# Sequence edits in a minibinder against a YbgC/FadM family acyl-CoA thioesterase

The target is a YbgC/FadM family acyl-CoA thioesterase from Chitinophagaceae.

Target sequence: MYTHSTQIRIHYALTDQMGVVYYGNYAQFFEIARTEAIRQLGFTYKELEAMGVMMPVSDMHIHYRKPIRYDELITVSVTVKEWPIGKKITFHGEIHNEAGERCTMSDITLYFVDAKTMRPIQMPDALVTVLQPFFENAD

Starting binder: GMSPAEKLKKVLEKIDKEHPDLAEVEIEYDPEEESISFTVKFKSHEGYKRFNKLTEEGLKKLN

This is the structural model for those sequences.
Amino acid sequence: MYTHSTQIRIHYALTDQMGVVYYGNYAQFFEIARTEAIRQLGFTYKELEAMGVMMPVSDMHIHYRKPIRYDELITVSVTVKEWPIGKKITFHGEIHNEAGERCTMSDITLYFVDAKTMRPIQMPDALVTVLQPFFENAD
Amino acid sequence: GMSPAEKLKKVLEKIDKEHPDLAEVEIEYDPEEESISFTVKFKSHEGYKRFNKLTEEGLKKLN
């Protein structure tokens, strides 16, 4: 499996009057984390777009357990648990607060699409090459 | 005031009622734990963007 973690400092602009992060901002946290996960594989979303590939979100599941507050340094982790099948990739997300508590979990599925036609396509070969080693076990 | 979970539930219910063309929304709310889950299936990339914007705006209005 492939996992990447990103830290985000919660700034006041992300919070309500009581310093609690708006639950609507959590989708953005997971988007930041999956963007950085792909970057660590050697690709930016800009480079994928230059190859004619877009990755729109098709499905989003988010479970909120505990709120997050202003000035916390949160850890946002995303994991590709199983090899992507077909024209989709699913990121399992977790957000941990500074105390290490799991505050939020997610499952977010994206399609690979042709940027001109917006039709689903297979995962680009360049991405297959860099992602596949994380799914080849050395038992 | 309302908890963060209650605020999100209210906003998502309004979006589901007023904007069924953007997404299919399922909500699961646990009042004892004050936890909430939702599942959204987006009908388009524009639907994803607009859903996120409506959610942000709705939560700010309940501030």
């Amino acid at each position: 499996m492939y996992t990447h973690s990103t830290q985000i400092r919660i700034h006041y602009a992300l919070t309500d009057q009581m310093g609690v992060v708006y639950y609507g901002n959590y989708a953005q946290f997971f988007e930041i984390a999956r963007t950085e996960a792909i970057r660590q594989l050697g690709f930016t979303y800009k480079e994928l777009e230059a190859m004619g590939v877009m990755m729109p979100v098709s499905d989003m599941h988010i479970h909120y357990r505990k709120p997050i507050r202003y000035d916390e340094l949160i850890t946002v982790s995303v994991t590709v648990k199983e090899w992507p099948i077909g024209k989709k990739i699913t990121f399992h997300g977790e957000i941990h607060n500074e105390a290490g508590e799991r505050c939020t979990m997610s499952d977010i599925t994206l399609y690979f699409v042709d940027a001109k036609t917006m039709r689903p396509i297979q995962m680009p070969d360049a991405l297959v090459t860099v992602l596949q080693p994380f799914f080849e076990n050395a038992d | 005031g309302m908890s963060p979970a209650e605020k999100l539930k209210k906003v998502l219910e309004k979006i589901d009622k007023e904007h069924p063309d953007l997404a299919e929304v399922e909500i699961e709310y646990d009042p004892e734990e004050e936890s909430i889950s939702f599942t959204v299936k987006f009908k388009s990339h524009e639907g994803y963007k607009r859903f996120n914007k409506l959610t942000e705006e709705g939560l700010k209005k309940l501030n």

All structures and effects of edits described here are computed predictions, not measurements.

## Mutant 1: S35T and T39L

On the binder's second strand, Ser35 only grazes the target, while Thr39 hydrogen-bonds to target His61. How do S35T and T39L compare with the start?

Result: The pair is computed to be favorable, and this mutant becomes the parent sequence, the basis for further edits and comparisons. Thr35 rests against target Arg65, and Leu39 replaces the hydrogen bond with packing against His61. Either added nonpolar surface could explain the gain.

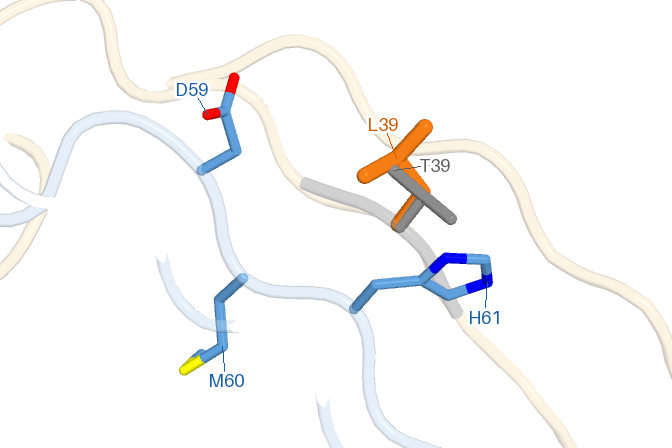
T39L beside target Asp59, Met60 and His61, with the old side chain gray, the new one orange and target residues blue. Only one of the repeated predictions is pictured each time, with dashes for its possible hydrogen bonds; the description keeps to bonds found in a majority of the models.

## Mutant 2: L39Y and F42Y

Binder Leu39 touches target His61. Binder Phe42 lies against target Val57 and Met60 and pairs its backbone with Ser58. What happens when both become tyrosine?

Result: The change is computed to be strongly unfavorable, and no reliable binding pose emerges. A hydroxyl at position 42 may suit the nonpolar patch poorly, but there are no contacts to confirm this.

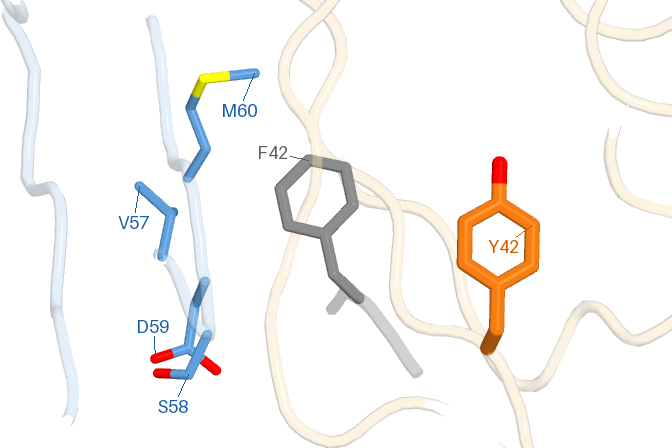
F42Y, overlaid on the parent sequence's pose, near target Val57, Ser58 and Met60.

## Mutant 3: L39K and F42E

Can charged side chains replace binder Leu39, beside target His61, and binder Phe42, on target Val57 and Met60?

Result: This pair is computed to be strongly unfavorable. Lys39 still touches His61. Glu42 keeps the backbone bond and contacts target Val57 and Ser58, but loses Met60. Putting a carboxylate where an aromatic ring covered nonpolar surface is the likelier cost.

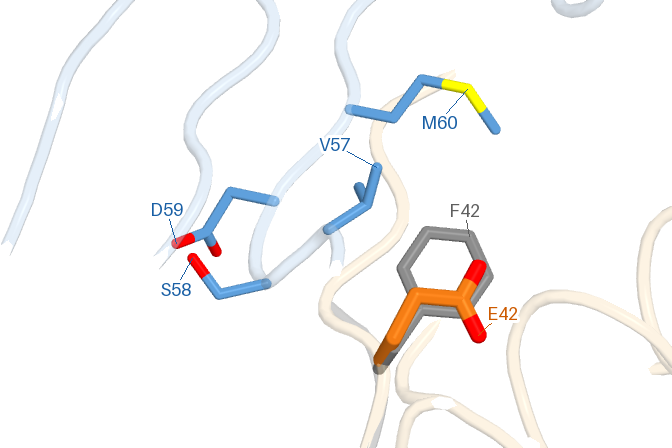
F42E beside target Val57, Ser58, Asp59 and Met60.

## Mutant 4: S37Q and K60W

Binder Ser37 touches and hydrogen-bonds to target His63, while Lys60, in the binder's second helix, leans on target Tyr22. What do larger residues do here?

Result: They are computed to be unfavorable. Gln37 still touches His63 but bonds to target His61 instead, and Trp60 stays on Tyr22. Binder Asn63 also loses a backbone hydrogen bond to target Gln17. Serine may have the better reach for His63, though tryptophan could share the blame.

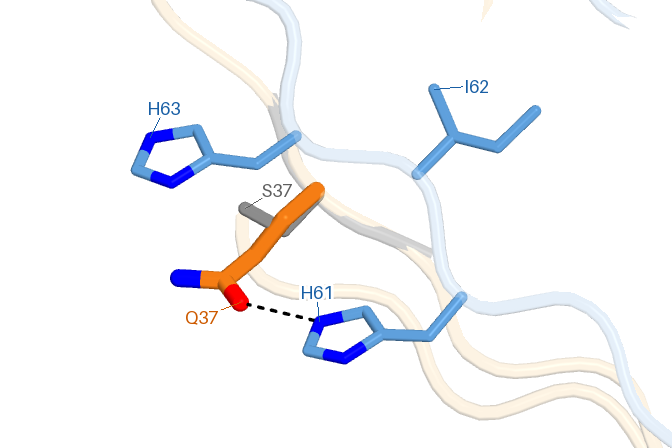
S37Q beside target His61, Ile62 and His63.

## Mutant 5: I36T and L59M

Binder Ile36 contacts target Tyr23 and Tyr64 and pairs its backbone with the latter. Binder Leu59 contacts target Tyr22 and Tyr23. How do I36T and L59M fare?

Result: Together they are computed to be neutral, so the parent sequence stays. Thr36 keeps only the backbone bond and Met59 only Tyr22, while binder Ala5 now reaches Tyr23. The packing around these tyrosines seems able to rearrange.

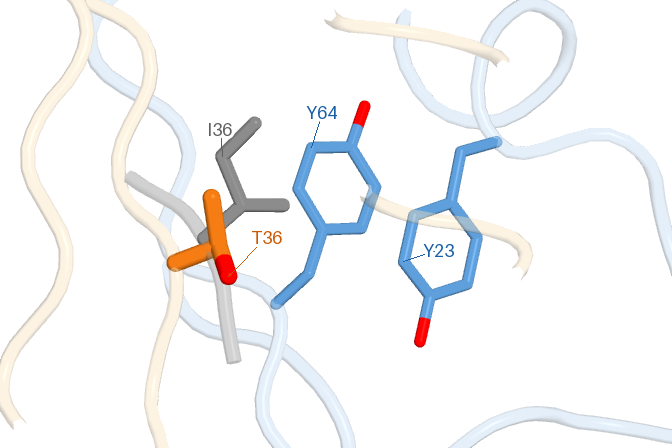
I36T beside target Tyr23 and Tyr64.

## Mutant 6: S37L and L59M

What if L59M, at the binder's contact with target Tyr22 and Tyr23, comes with S37L, which removes the hydroxyl that bonds to target His63?

Result: This combination is computed to be unfavorable. Leu37 touches His63 without bonding, Met59 keeps only Tyr22, and binder Asn63 loses its hydrogen bonding to target Gln17. Since L59M is tolerated in mutant 5, suspicion falls on losing the serine.

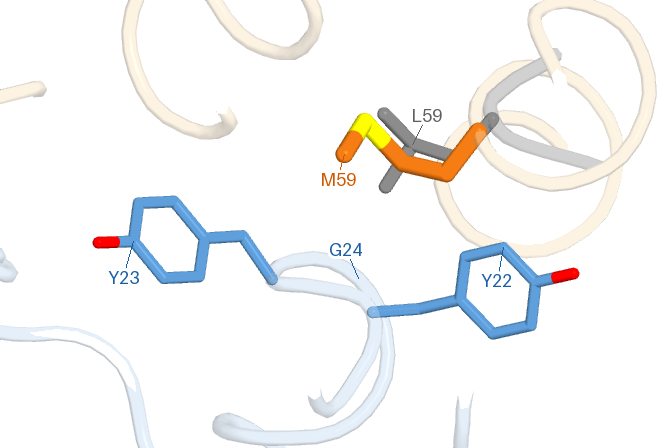
L59M beside target Tyr22, Tyr23 and Gly24.

## Mutant 7: P4L and A5L

In the binder's first helix, Pro4 sits against target Tyr23, which Ala5 only brushes. What does leucine at both positions do?

Result: The effect is computed to be strongly unfavorable. Both leucines contact Tyr23, and Leu4 adds target Val20. However, binder Ile36, Phe38 and Leu59 lose target Tyr23, Met60 and Tyr22, respectively. The added bulk may lever the binder out of position.

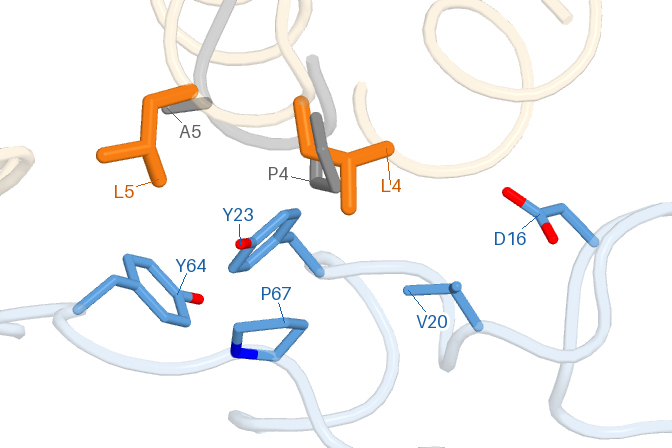
P4L and A5L near target Val20, Tyr23 and Tyr64.

## Mutant 8: F38Y and E56L

Binder Phe38 lies on target Met60, Ile62 and Tyr64, while Glu56, in the binder's second helix, has no lasting target contact. What follows from F38Y and E56L?

Result: The edits are computed to be favorable, and both enter the parent sequence. Tyr38 keeps the ring's contacts and adds a hydrogen bond to Tyr64. Leu56 brings a nonpolar side chain onto target Tyr22 and Gly24. This mutant alone cannot separate their contributions.

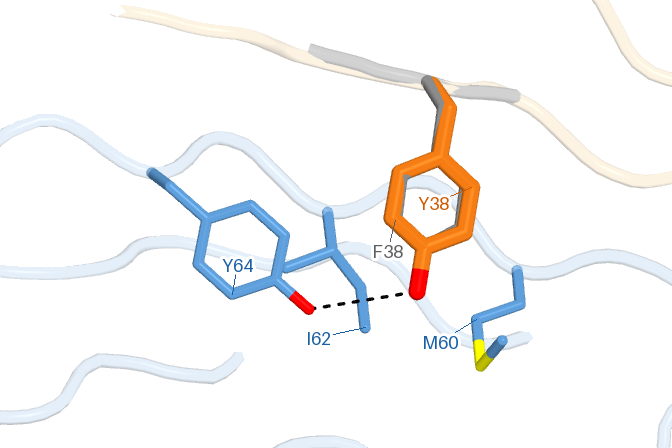
F38Y beside target Met60, Ile62 and Tyr64.

## Mutant 9: Y38L and V40Y

Binder Tyr38 covers target Met60, Ile62 and Tyr64, and binder Val40 pairs its backbone with Met60. Can the ring move to position 40, leaving leucine at 38?

Result: The move is computed to be strongly unfavorable and leaves the binder's placement uncertain. Tyr40 might crowd the paired strands, or Leu38 might fit poorly, but no contacts are available to decide.

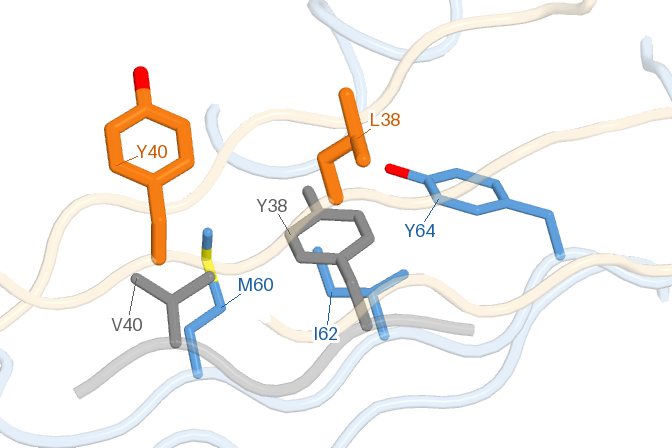
Y38L and V40Y, overlaid on the parent sequence's pose, near target Met60, Ile62 and Tyr64.

## Mutant 10: Y38F and L62I

Binder Tyr38 hydrogen-bonds to target Tyr64, whereas binder Leu62 makes no consistent contact. What is the effect of Y38F with L62I?

Result: It is computed to be neutral, and the parent sequence stands. Phe38 keeps the packing without that bond, and Ile62 of the binder stays off the target. The hydroxyl thus seems dispensable, which suggests that Leu56 matters more in mutant 8.

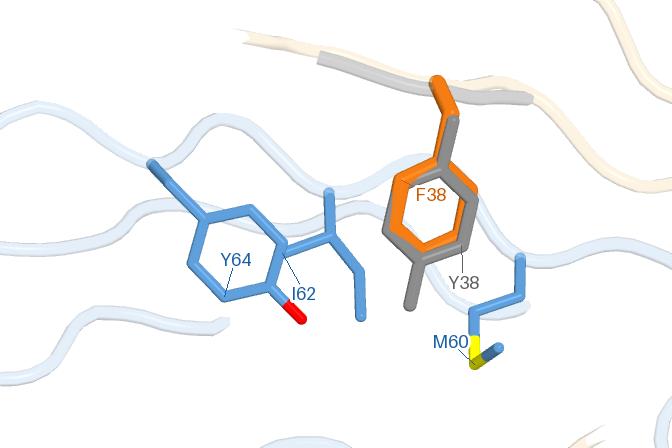
Y38F beside target Met60, Ile62 and Tyr64.

## Mutant 11: L39Y and N52F

Binder Leu39 rests on target His61, and binder Asn52 scarcely reaches target Ala27 and Met60. How do aromatic replacements fare?

Result: They are computed to be unfavorable. Tyr39 adds target Asp59, and Phe52 settles on Ala27 and Met60. Yet binder Tyr48 loses its hydrogen bond to target Arg34, and binder Leu56 leaves target Gly24. The new bulk may displace the second helix.

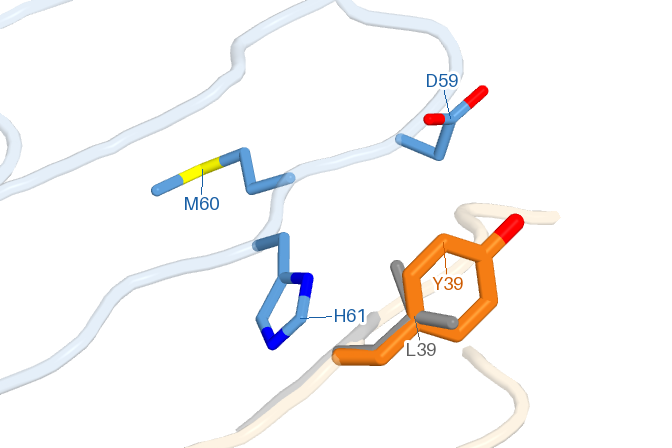
L39Y beside target Asp59, Met60 and His61.

## Mutant 12: D21E and V40P

Asp21, in a binder loop, has no stable target contact, while binder Val40 makes a backbone hydrogen bond with target Met60. What do D21E and V40P do?

Result: The mutant is computed to be strongly unfavorable, with no dependable pose. Proline lacks an amide hydrogen and fits strands poorly, so disrupted strand pairing is the probable cause.

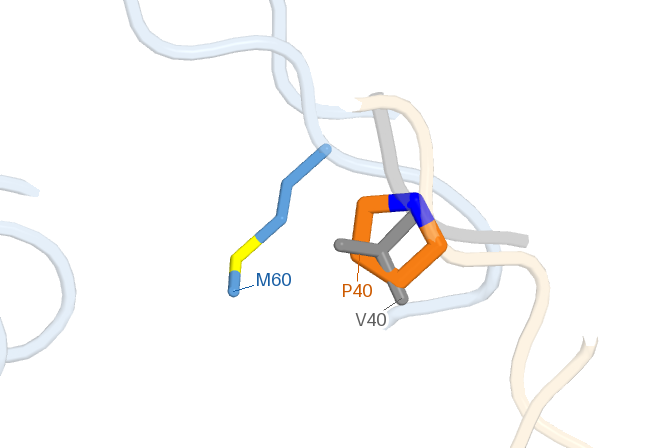
V40P beside target Met60.

## Mutant 13: P4L and Y38W

Binder Pro4 meets target Tyr23, and binder Tyr38 meets target Met60, Ile62 and Tyr64. What happens when both grow, to leucine and tryptophan?

Result: Enlarging them is computed to be strongly unfavorable, and the binder cannot be placed with confidence. P4L also appears in mutant 7, making it a suspect, but crowding by tryptophan is possible too.

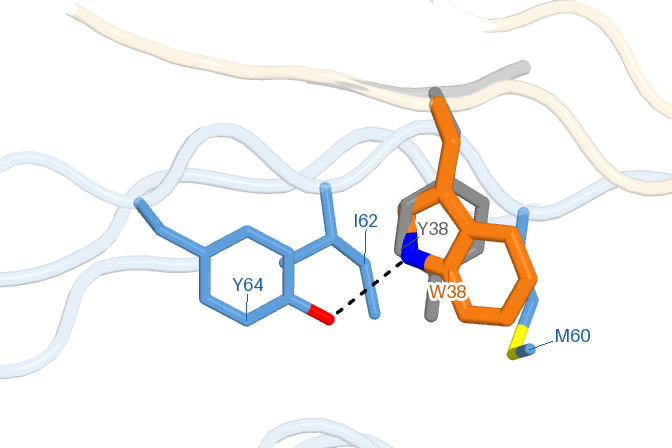
Y38W beside target Met60, Ile62 and Tyr64.

## Mutant 14: Y48R and N63A

Binder Tyr48 hydrogen-bonds to target Glu31 and Arg34 and lies against Val57. The binder's last residue, Asn63, touches target Gln17. How do Y48R and N63A compare?

Result: The pair is computed to be unfavorable. Arg48 keeps Val57 but loses the hydrogen bonds, and Ala63 touches target Tyr22 instead. Tyrosine's hydroxyl can both donate and accept, which probably suits this mixed-charge site better than another positive charge near Arg34.

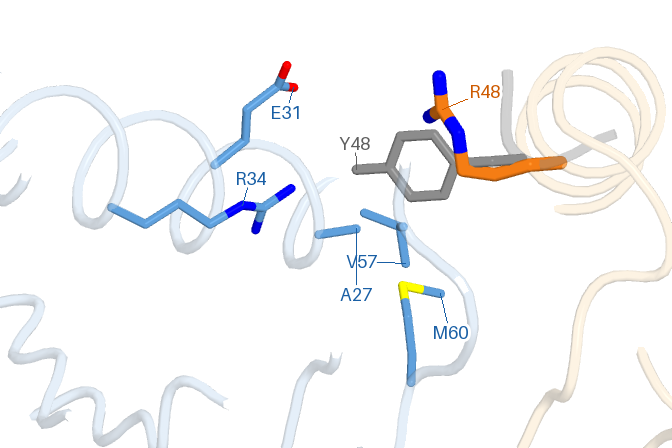
Y48R near target Glu31, Arg34 and Val57.

## Mutant 15: Y38E and L39T

Binder Tyr38 spans target Met60, Ile62 and Tyr64, and binder Leu39 touches target His61. What comes of glutamate at 38 with threonine restored at 39?

Result: This version is computed to be favorable and becomes the parent sequence. Glu38 gives up packing on Met60 and Ile62, but still touches and hydrogen-bonds to Tyr64, and its backbone bonds to His61 and Ile62. Thr39 regains its bond to His61, and binder Leu56 adds target Asn25. Well-placed polar groups plausibly outweigh the lost ring.

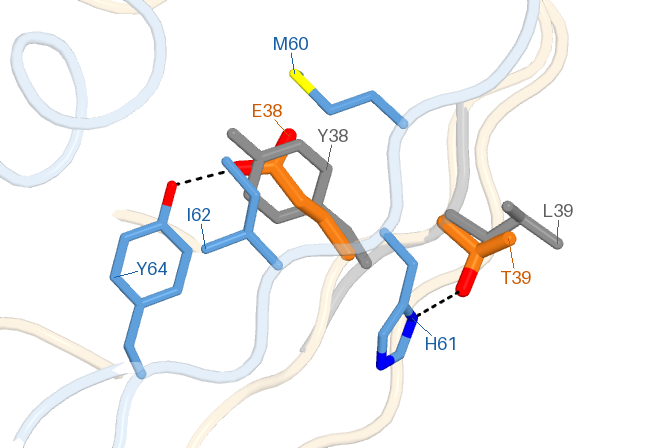
Y38E and L39T beside target Met60, His61, Ile62 and Tyr64.

## Mutant 16: I36L and H45I

Binder Ile36 touches target Tyr23 and Tyr64, and binder His45 touches target Pro56. Do I36L and H45I change the picture?

Result: The swap is computed to be neutral and is not kept. Leu36 holds Tyr64 but loses Tyr23, while Ile45 keeps Pro56 and adds target Met118. Either both positions are tolerant or small effects cancel.

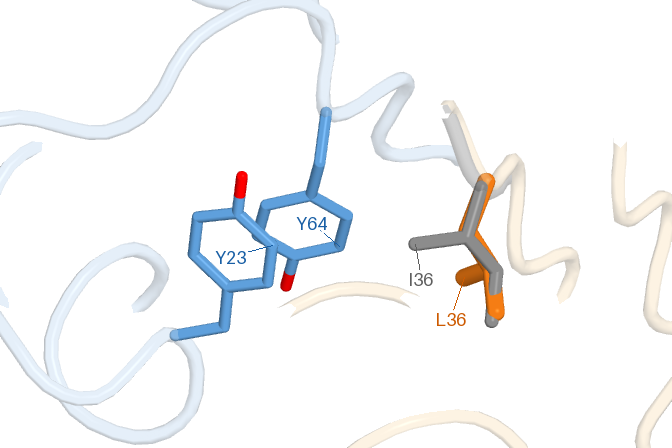
I36L beside target Tyr23 and Tyr64.

## Mutant 17: L56H and L59W

Binder Leu56 contacts target Tyr22, Gly24 and Asn25, and binder Leu59 contacts target Tyr22 and Tyr23. How do histidine and tryptophan serve in their places?

Result: These replacements are computed to be unfavorable. His56 only grazes Asn25. Trp59 spreads over target Thr15, Asp16, Val21 and Tyr22, and binder Lys7 forms a salt bridge with Asp16, but binder Lys60 leaves Tyr22. The additions apparently do not repay the lost leucine packing.

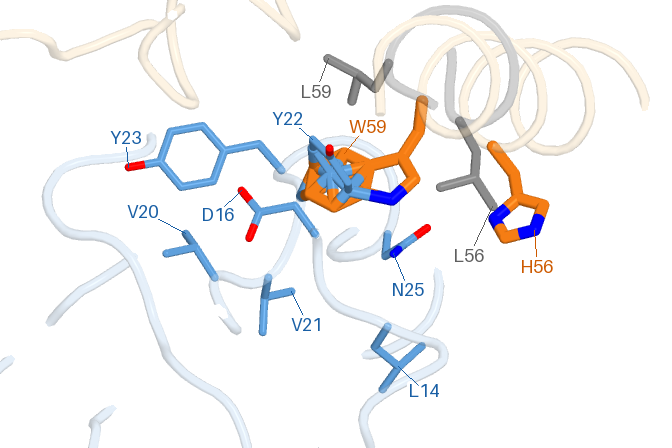
L59W and L56H near target Asp16, Val21, Tyr22, Tyr23 and Asn25.

## Mutant 18: L59E and N63Q

Binder Leu59 lies on target Tyr22 and Tyr23, while binder Asn63 now only skims target Asp16 and Gln17. What do L59E and N63Q bring?

Result: Their net effect is computed to be neutral, leaving the parent sequence unchanged. Glu59 keeps both tyrosines and hydrogen-bonds to the target backbone at Tyr23 and Gly24. Gln63 touches Asp16 and bonds to Tyr22. The new bonds may only offset the cost of removing water from polar groups.

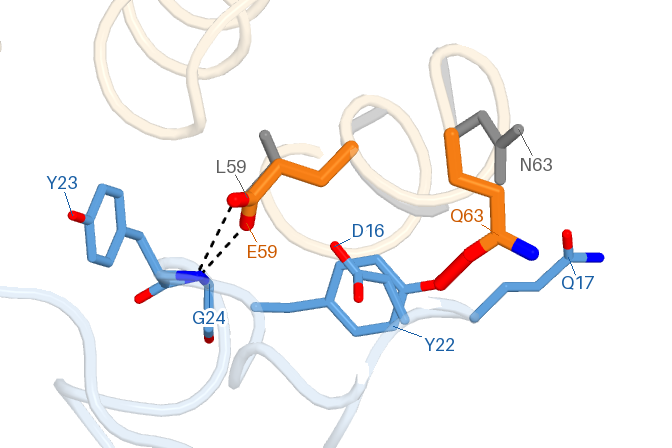
L59E and N63Q near target Asp16, Gln17, Tyr22, Tyr23 and Gly24.

## Mutant 19: E38F and N63Q

Binder Glu38 hydrogen-bonds to target Tyr64, and binder Asn63 lies at the fringe of target Asp16 and Gln17. What happens with E38F and N63Q?

Result: The mutant is computed to be unfavorable. Phe38 regains packing on target Met60 and Ile62 but cannot make that bond. Gln63 touches Asp16 and bonds to target Tyr22 and the Gln17 backbone. As N63Q is tolerated in mutant 18, losing glutamate is the likelier cause. Its charged bond to Tyr64 may be worth more than the neutral one from binder Tyr38.

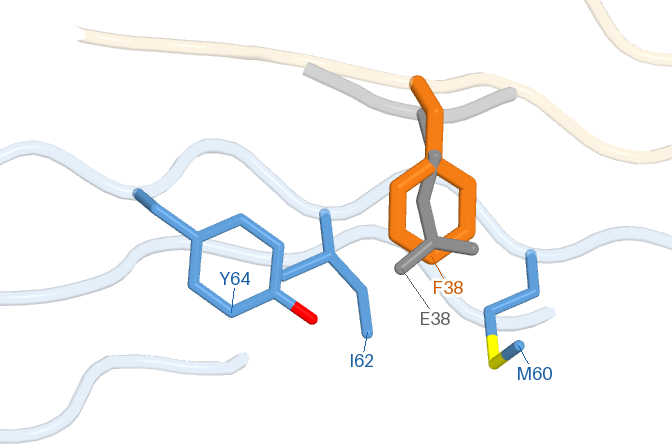
E38F beside target Met60, Ile62 and Tyr64.

## What the target wants from a binder

Mutant 15 is the best of the series and is computed to be far more favorable than the start, from which it differs by S35T, F38E and E56L.

Final binder: GMSPAEKLKKVLEKIDKEHPDLAEVEIEYDPEEETISETVKFKSHEGYKRFNKLTLEGLKKLN

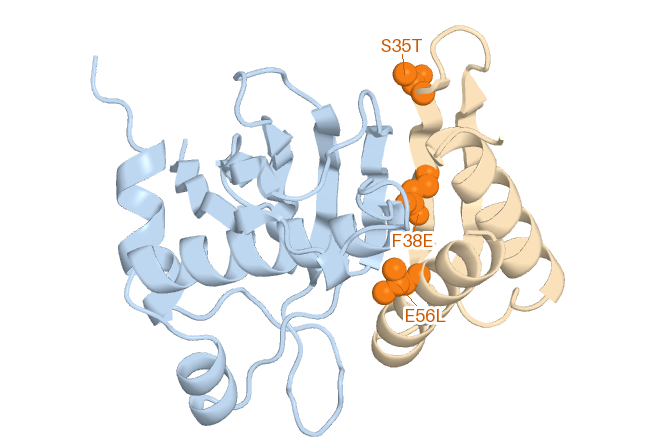
The final complex, with the target pale blue, the binder pale orange and side chains that differ from the start as orange spheres.

The predictions favor a binder strand whose backbone at positions 36, 38, 40 and 42 pairs with target Tyr64, Ile62, Met60 and Ser58. Along it they favor polar partners: binder Ser37 for target His63, Glu38 for Tyr64, and Thr39 for His61, where leucine also serves. Binder Phe42 supplies nonpolar cover for target Val57 and Met60.

On the binder's second helix, they favor Tyr48 bonding to target Glu31 and Arg34, and nonpolar Leu56 against target Tyr22, Gly24 and Asn25. Binder positions 36, 45 and 59 appear to accept some variety.

They disfavor extra bulk at binder positions 4 and 5, proline or tyrosine at 40, a more polar residue at 42, and large rings at 52 or 59. Because the edits come in pairs, these assignments remain inferences. Across the series, new contacts are often predicted not to pay when they displace existing ones.